A cysteine, the first of an adjacent pair just before the chain's final arginine, marks one end of this binding site. It belongs to a helix-turn-helix protein from Chitinophaga, and the rest of the site is mostly helical, a nonpolar patch edged with charged side chains. All structures and binding effects here are computational estimates that experiments would have to confirm.

Target sequence: MKKEKDKPNTLFNLHEVYSKMASIFREKVCEDCNWSQPTFYRKMRTKVPINRREKGRDYLSLAEERRIIEIKDEMNDTFVKTLDRCCR

The starting design is a 93-residue minibinder: FLSALSSSSFSSPAEALLAGFQLEQALEDLRRRARRNGSLTKEEKKIRREIKRIARKVARDFVKNNSDEEAGNSVASARDLVKFMEDIVIKNN

Modelled complex:
């Protein structure tokens, strides 16, 4: 019996890479903000208050928002560096 | 997430590339913690050692499955990926 296995093609591999990025972002945000996954999704659905005095404890704090933006920048920088060094 | 990487196989370009990304991200996070706190804790040093161990595993697994030639549709070359992993192992920050 011939043992040679078919390998996933370039499209499959790149789709896997970009598909996983969303979950990695979510995991990092949850870790740094000390959130559960359900909390992450609940926070995603919380609208930005029009009035800063509006009641609602689920909107993003300034600290959380700042950290999330930092995570985005850090992930983008690392991802670009990884692609530049590993992909030609 | 490191425990999941520790138990994984890294034979495909996607798996190896994602592992490289996650390992570098974790190493940079440790670097930022050291700058902020002056040094790494004993637990953080253990994490750094685990990152390096996994990097060696990623390089080994990928080379084993892609060592002699590209299929023409490769996302990452074995040479470049091995070099990337070697740099992770050598970094002492």
């Amino acid at each position: 019996m011939k043992k040679e296995k078919d390998k996933p093609n370039t499209l499959f591999n790149l789709h896997e890479v970009y598909s996983k990025m969303a979950s990695i972002f979510r995991e990092k945000v949850c870790e740094d903000c000390n959130w559960s996954q359900p909390t992450f999704y609940r926070k995603m659905r919380t609208k930005v208050p029009i009035n800063r005095r509006e009641k609602g404890r689920d909107y993003l704090s300034l600290a959380e928002e700042r950290r999330i933006i930092e995570i985005k920048d850090e992930m983008n920088d690392t991802f670009v560096k990884t692609l530049d060094r590993c992909c030609r | 997430f490191l425990s999941a990487l520790s138990s994984s196989s890294f034979s495909s370009p996607a798996e190896a590339l994602l592992a490289g990304f996650q390992l570098e991200q974790a190493l940079e996070d440790l670097r930022r913690r050291a700058r902020r706190n002056g040094s790494l804790t004993k637990e953080e040093k253990k994490i750094r050692r685990e990152i390096k161990r996994i990097a060696r595993k990623v390089a080994r697994d990928f080379v084993k499955n892609n060592s002699d030639e590209e299929a023409g549709n490769s996302v990452a070359s074995a040479r470049d990926l091995v070099k990337f992993m070697e740099d992770i192992v050598i970094k002492n920050n």

The binder's helix 2 lies across the target, with F21 against target M21, I24, M75, T78, F79 and T82. A binder loop passes target T10, N13 and L14, and helix 4 meets target R85 and that cysteine, C86. Every mutation is in the binder. Each design is compared with the reference, the best design so far, which is replaced only when a design improves on it.

The first design combines A26L in helix 2 with S67P in a loop, where neither original residue touches the target steadily. The pair is computed to be strongly unfavorable, and no reliable pose emerges. The contacts offer no explanation, though a bulkier side chain or a rigid proline might disturb the binder's own fold.

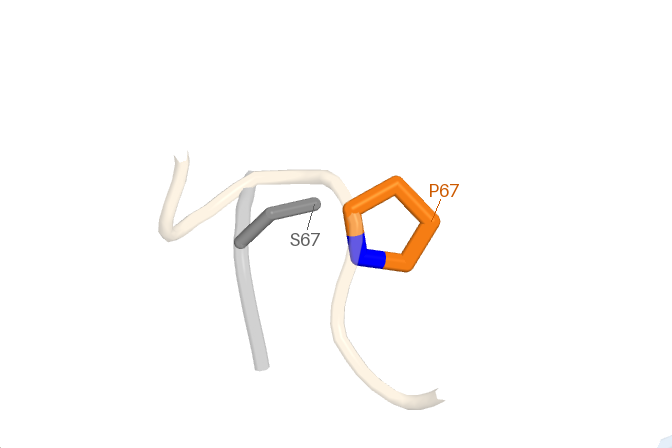
S67P overlaid on the reference pose, with the old side chain gray and the new one orange; target residues, blue in these close-ups, are too distant to appear. Each close-up shows one of several predicted models, with close polar atoms joined by dashes; only those that persist from model to model count as bonds in the text.

Next come D29N, N73E and F84M. Binder D29 forms a salt bridge with target K28, N73 hydrogen-bonds to T10 through a backbone group, and F84 rests on T82, R85 and C86. The modelled interaction gets much weaker. With no trustworthy pose and three separate contacts altered, the cause cannot be isolated.

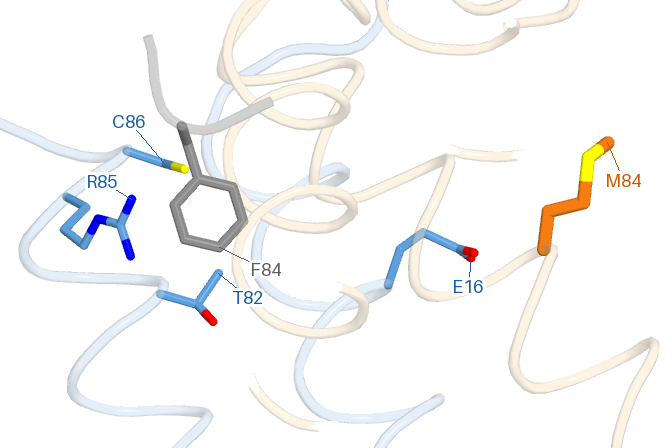
F84M overlaid on the reference pose, near target E16, T82, R85 and C86.

A76I in the loop and D80N in helix 4 change two residues that lie against target C86. Together they are predicted to improve binding greatly, and this design becomes the reference. I76 packs on target N13, which binder P13 and A14 partly release, while N80 stays on C86. Binder V75 and S77 gain backbone-to-backbone hydrogen bonds with target R88 and C86, respectively. The branched isoleucine may favor an extended loop that pairs with the target's tail, although either mutation could contribute.

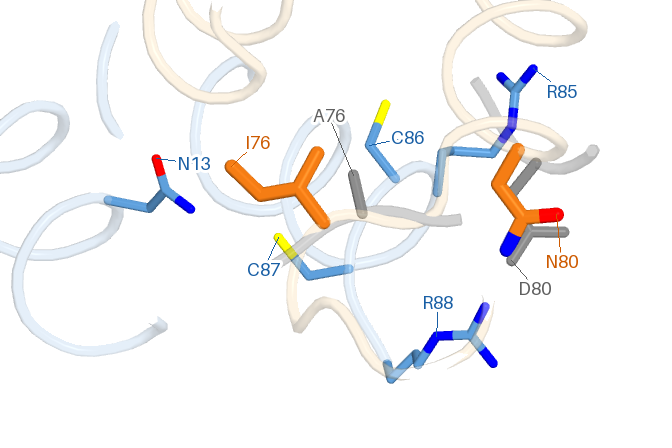
A76I and D80N with target N13, R85, C86, C87 and R88.

E70Q alters a loop residue that grazes target K7, and F84Y adds a hydroxyl to the ring lying on T82, R85 and C86. Predicted binding is about unchanged, so the reference stays. Y84 keeps the packing and hydrogen-bonds to target T82, while Q70 makes no lasting contact and I76 leaves N13. An extra hydrogen bond need not pay, since it often just replaces one to water.

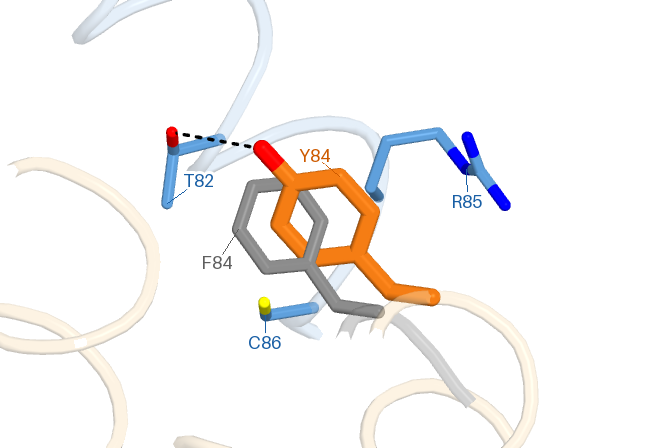
F84Y beside target T82, R85 and C86.

In the design with Q25L and M85L, the old glutamine packs on target T78 and the old methionine has no steady partner. The combination is expected to help, and both mutations join the reference. L25 reaches target M75 as well as T78, plausibly extending the nonpolar patch around binder F21. L85 stays off the interface, though an effect within the binder remains possible.

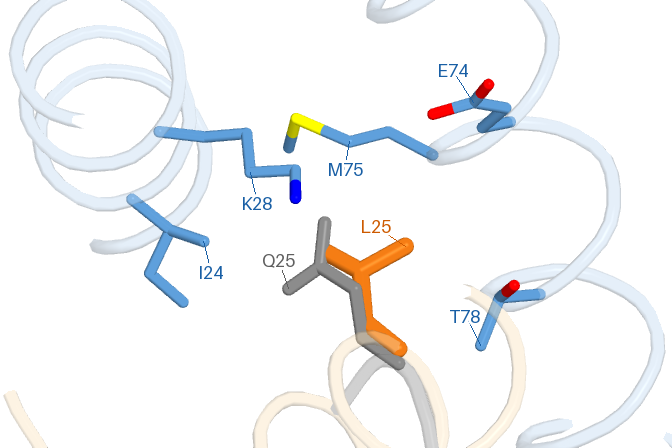
Q25L among target I24, K28, E74, M75 and T78.

V75E and L81Y replace a valine that sits on target T10 and L14 and a leucine that touches C86. They are predicted to impair binding. E75 keeps the backbone bond to target R88 and gains hydrogen bonds to T10 and N13, but loses L14; Y81 still meets C86. Trading nonpolar packing for a partly buried charge may be the cost, though the tyrosine could share responsibility.

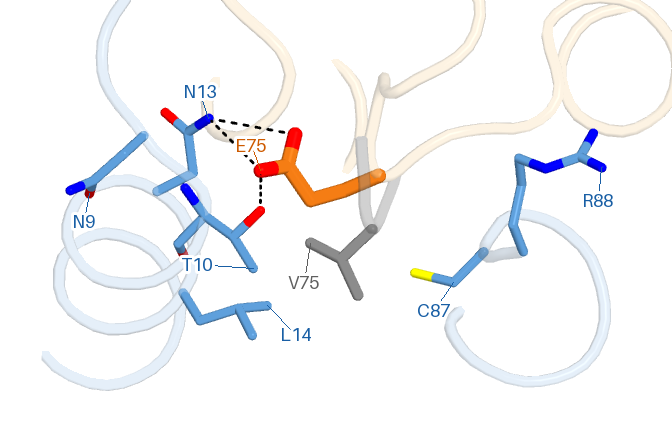
V75E near target T10, N13, L14 and R88.

L25M changes the leucine on target M75 and T78, while K83E reverses a charge that only brushes R85. The computed effect is essentially neutral, and neither is kept. M25 holds both contacts and reaches target K28, and E83 remains marginal. Either nonpolar side chain seems to suit position 25.

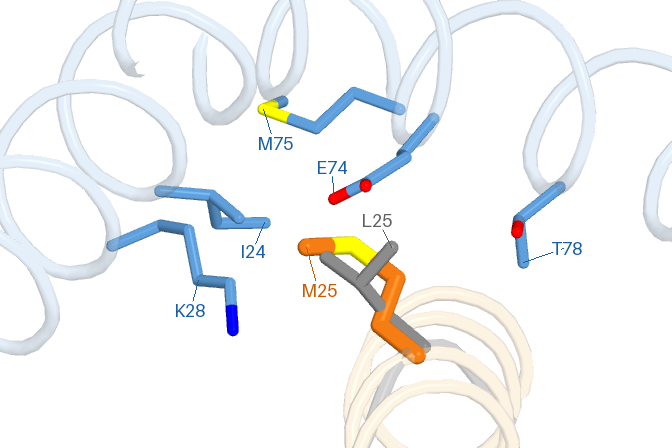
L25M with target I24, K28, E74, M75 and T78.

Three mutations in helix 2 follow: Q22S, E28D and R31Y. Binder Q22 packs on target I24, E28 skims T78, and R31 has no regular contact. The modelled interaction holds about level, leaving the reference in place. S22 largely lets go of I24, while D28 and Y31 add nothing. Binder F1 settles on target I24, E27 and K28, perhaps compensating.

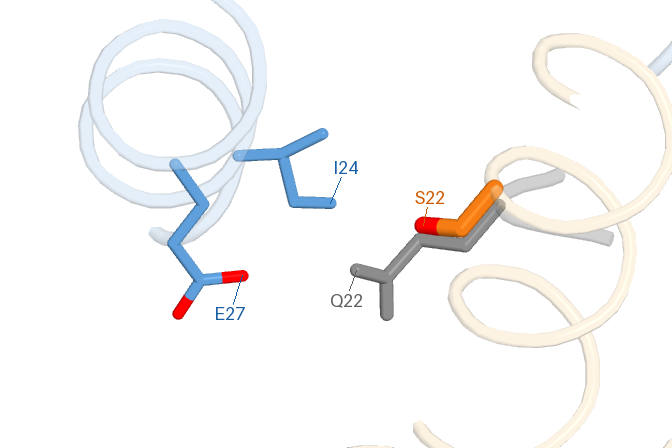
Q22S beside target I24 and E27.

A14H enlarges a small residue touching target N13, and F84E puts a carboxylate in place of the ring on T82, R85 and C86. This is expected to hurt badly, and no dependable pose is found. Glutamate might seem a good partner for arginine, but it cannot supply a ring's broad packing surface. Crowding by the histidine is also possible.

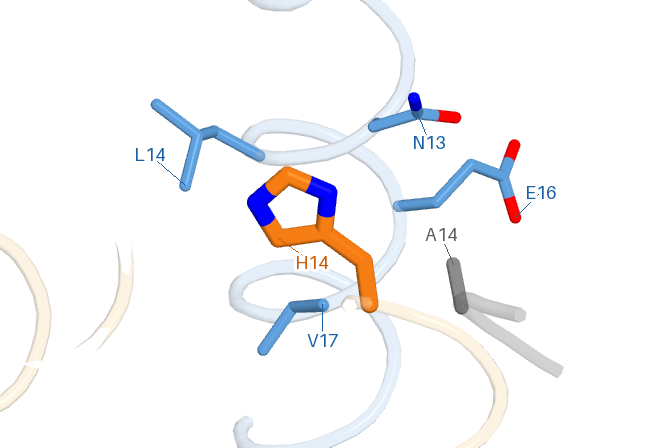
A14H overlaid on the reference pose, near target N13, L14, E16 and V17.

Another design carries L18M, E69D and I76L. Binder L18 lies on target V17 and K20, E69 hardly reaches K7, and I76 rests on N13. The set is computed to be unfavorable. M18 spreads onto target M21, I24 and F79, D69 has no steady contact, and L76 retains N13, while binder L81 loses C86. Wider contact at one spot is no guarantee of a better overall fit.

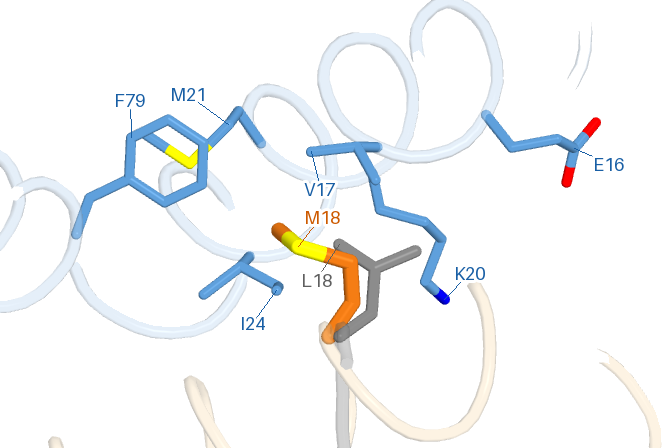
L18M among target V17, K20, M21, I24 and F79.

P13R and D29N affect residues that now only graze target N13 and K28, respectively. Predicted binding scarcely moves, and the reference stands. R13 finds no steady partner and N29 stays at the edge of K28. Tolerance of D29N here suggests that N73E or F84M drove the earlier predicted loss, although the background has changed.

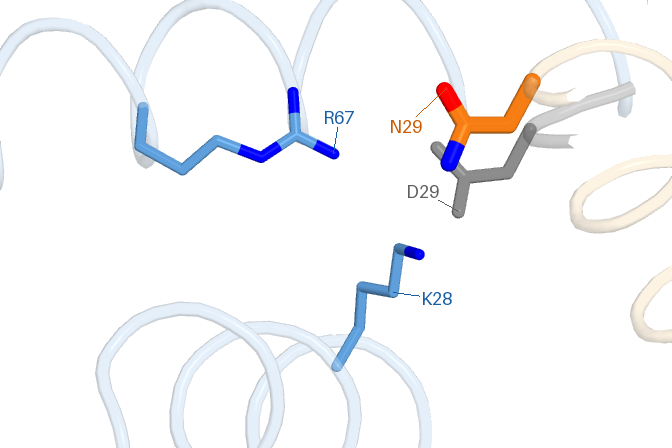
D29N near target K28 and R67.

With E15D, E24R and N80D, the original residues are respectively off the interface, packed on target T78, and in faint contact with R85 and C86. No clear change in binding is computed, so none is adopted. D15 approaches the like charge of target E16, R24 still packs on T78, and D80 remains peripheral. This hints that position 24 accepts either charge and that A76I mattered more than D80N earlier.

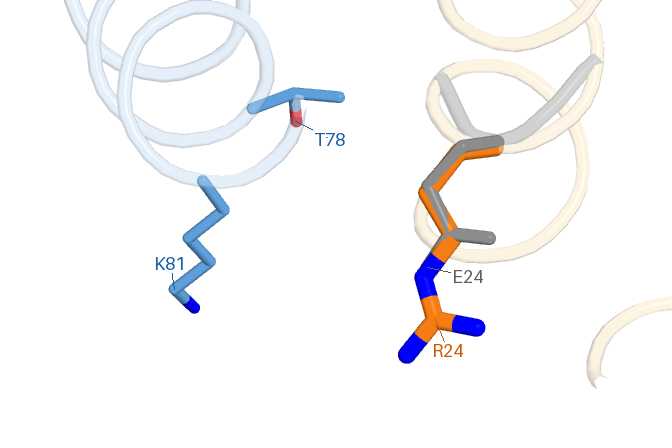
E24R beside target T78 and K81.

E24Q removes the charge next to target T78, and I76L reshapes the side chain on N13. The modelled interaction gets weaker. Q24 keeps T78, and L76 touches both N13 and C87, so lost contacts are not the explanation. Both designs containing I76L fall behind, which suggests that isoleucine's branching near the backbone suits this loop, though neither tests the mutation alone.

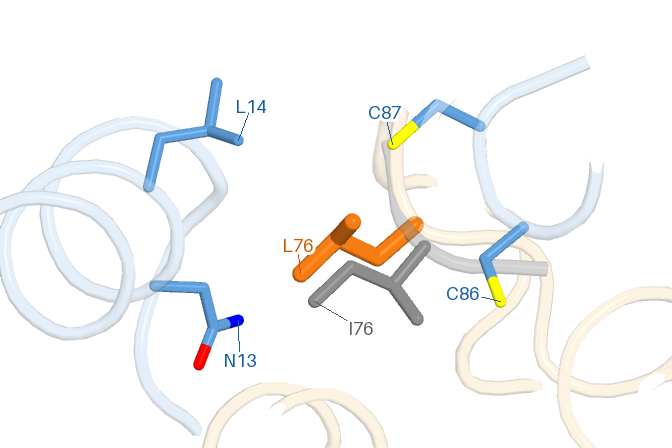
I76L with target N13, L14, C86 and C87.

L81V, F84Q and D87E all fall in helix 4. Binder L81 touches target C86, F84 covers T82, R85 and C86, and D87 forms a salt bridge with R85. The trio is predicted to impair binding severely, leaving no credible pose. Methionine, glutamate and glutamine at position 84 have each accompanied this result, whereas tyrosine has not. An aromatic ring is probably needed, although other mutations were always present.

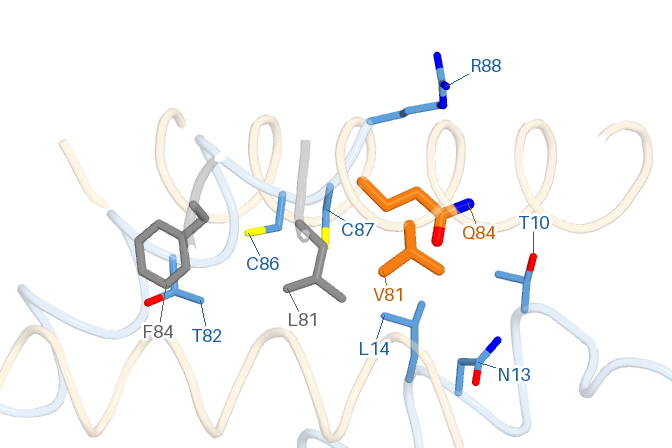
F84Q and L81V overlaid on the reference pose, with target residues including T82, C86, C87 and R88.

F21L shrinks the ring lying on target M21, I24, M75, T78 and F79, while D87N neutralizes the partner of target R85. The result is computed to be highly unfavorable. L21 no longer reaches M75 or T78, and N87 loses the salt bridge. An underfilled nonpolar patch and a missing ion pair are both plausible causes.

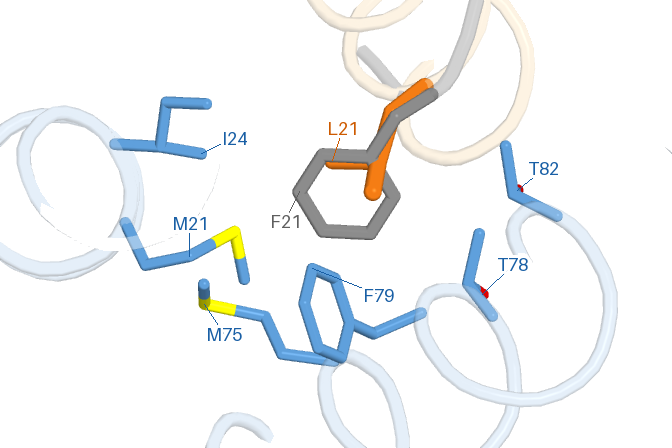
F21L facing target M21, I24, M75, T78, F79 and T82.

F1S, L18N and E70D replace a phenylalanine that brushes target E27 and E31, a leucine on V17 and K20, and a glutamate that skims K7. They are predicted to improve binding, making this design the reference. N18 keeps the leucine's contacts and hydrogen-bonds to the backbone of target E16; S1 stays marginal and D70 has no steady partner. An amide may suit this partly polar rim, but its contribution is not isolated.

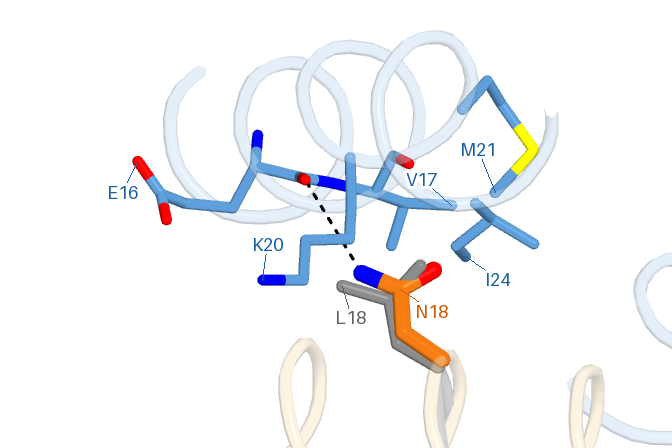
L18N among target E16, V17, K20, M21 and I24.

That design is the best overall, carrying F1S, L18N, Q25L, E70D, A76I, D80N and M85L. It has a confidently modelled interface and is predicted to bind far better than the start.

Final sequence: SLSALSSSSFSSPAEALNAGFQLELALEDLRRRARRNGSLTKEEKKIRREIKRIARKVARDFVKNNSDEDAGNSVISARNLVKFLEDIVIKNN

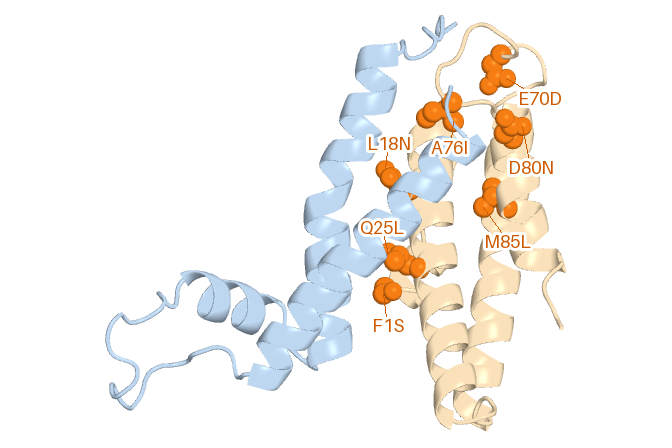
The final complex, with the target pale blue, the binder pale orange and side chains that differ from the start as orange spheres.

For this target, the predictions favor aromatic rings at two binder positions: F21 on the patch around target M21, I24, M75 and F79, and phenylalanine or tyrosine at 84 over target T82, R85 and C86. Beside the first, they favor leucine or methionine at 25 and accommodate asparagine at 18. Beside the second, they favor keeping binder D87 paired with target R85. In the binder loop, the preferred arrangement is nonpolar V75 and branched I76, with the backbone bonded to target C86 and R88.

Binder positions 13, 22, 24, 29 and 83 appear more permissive. The changes to avoid, each inferred from combined mutations, are losing either aromatic ring, placing glutamate at 75 or leucine at 76, and pairing A26L with S67P, even though those two sit away from the interface.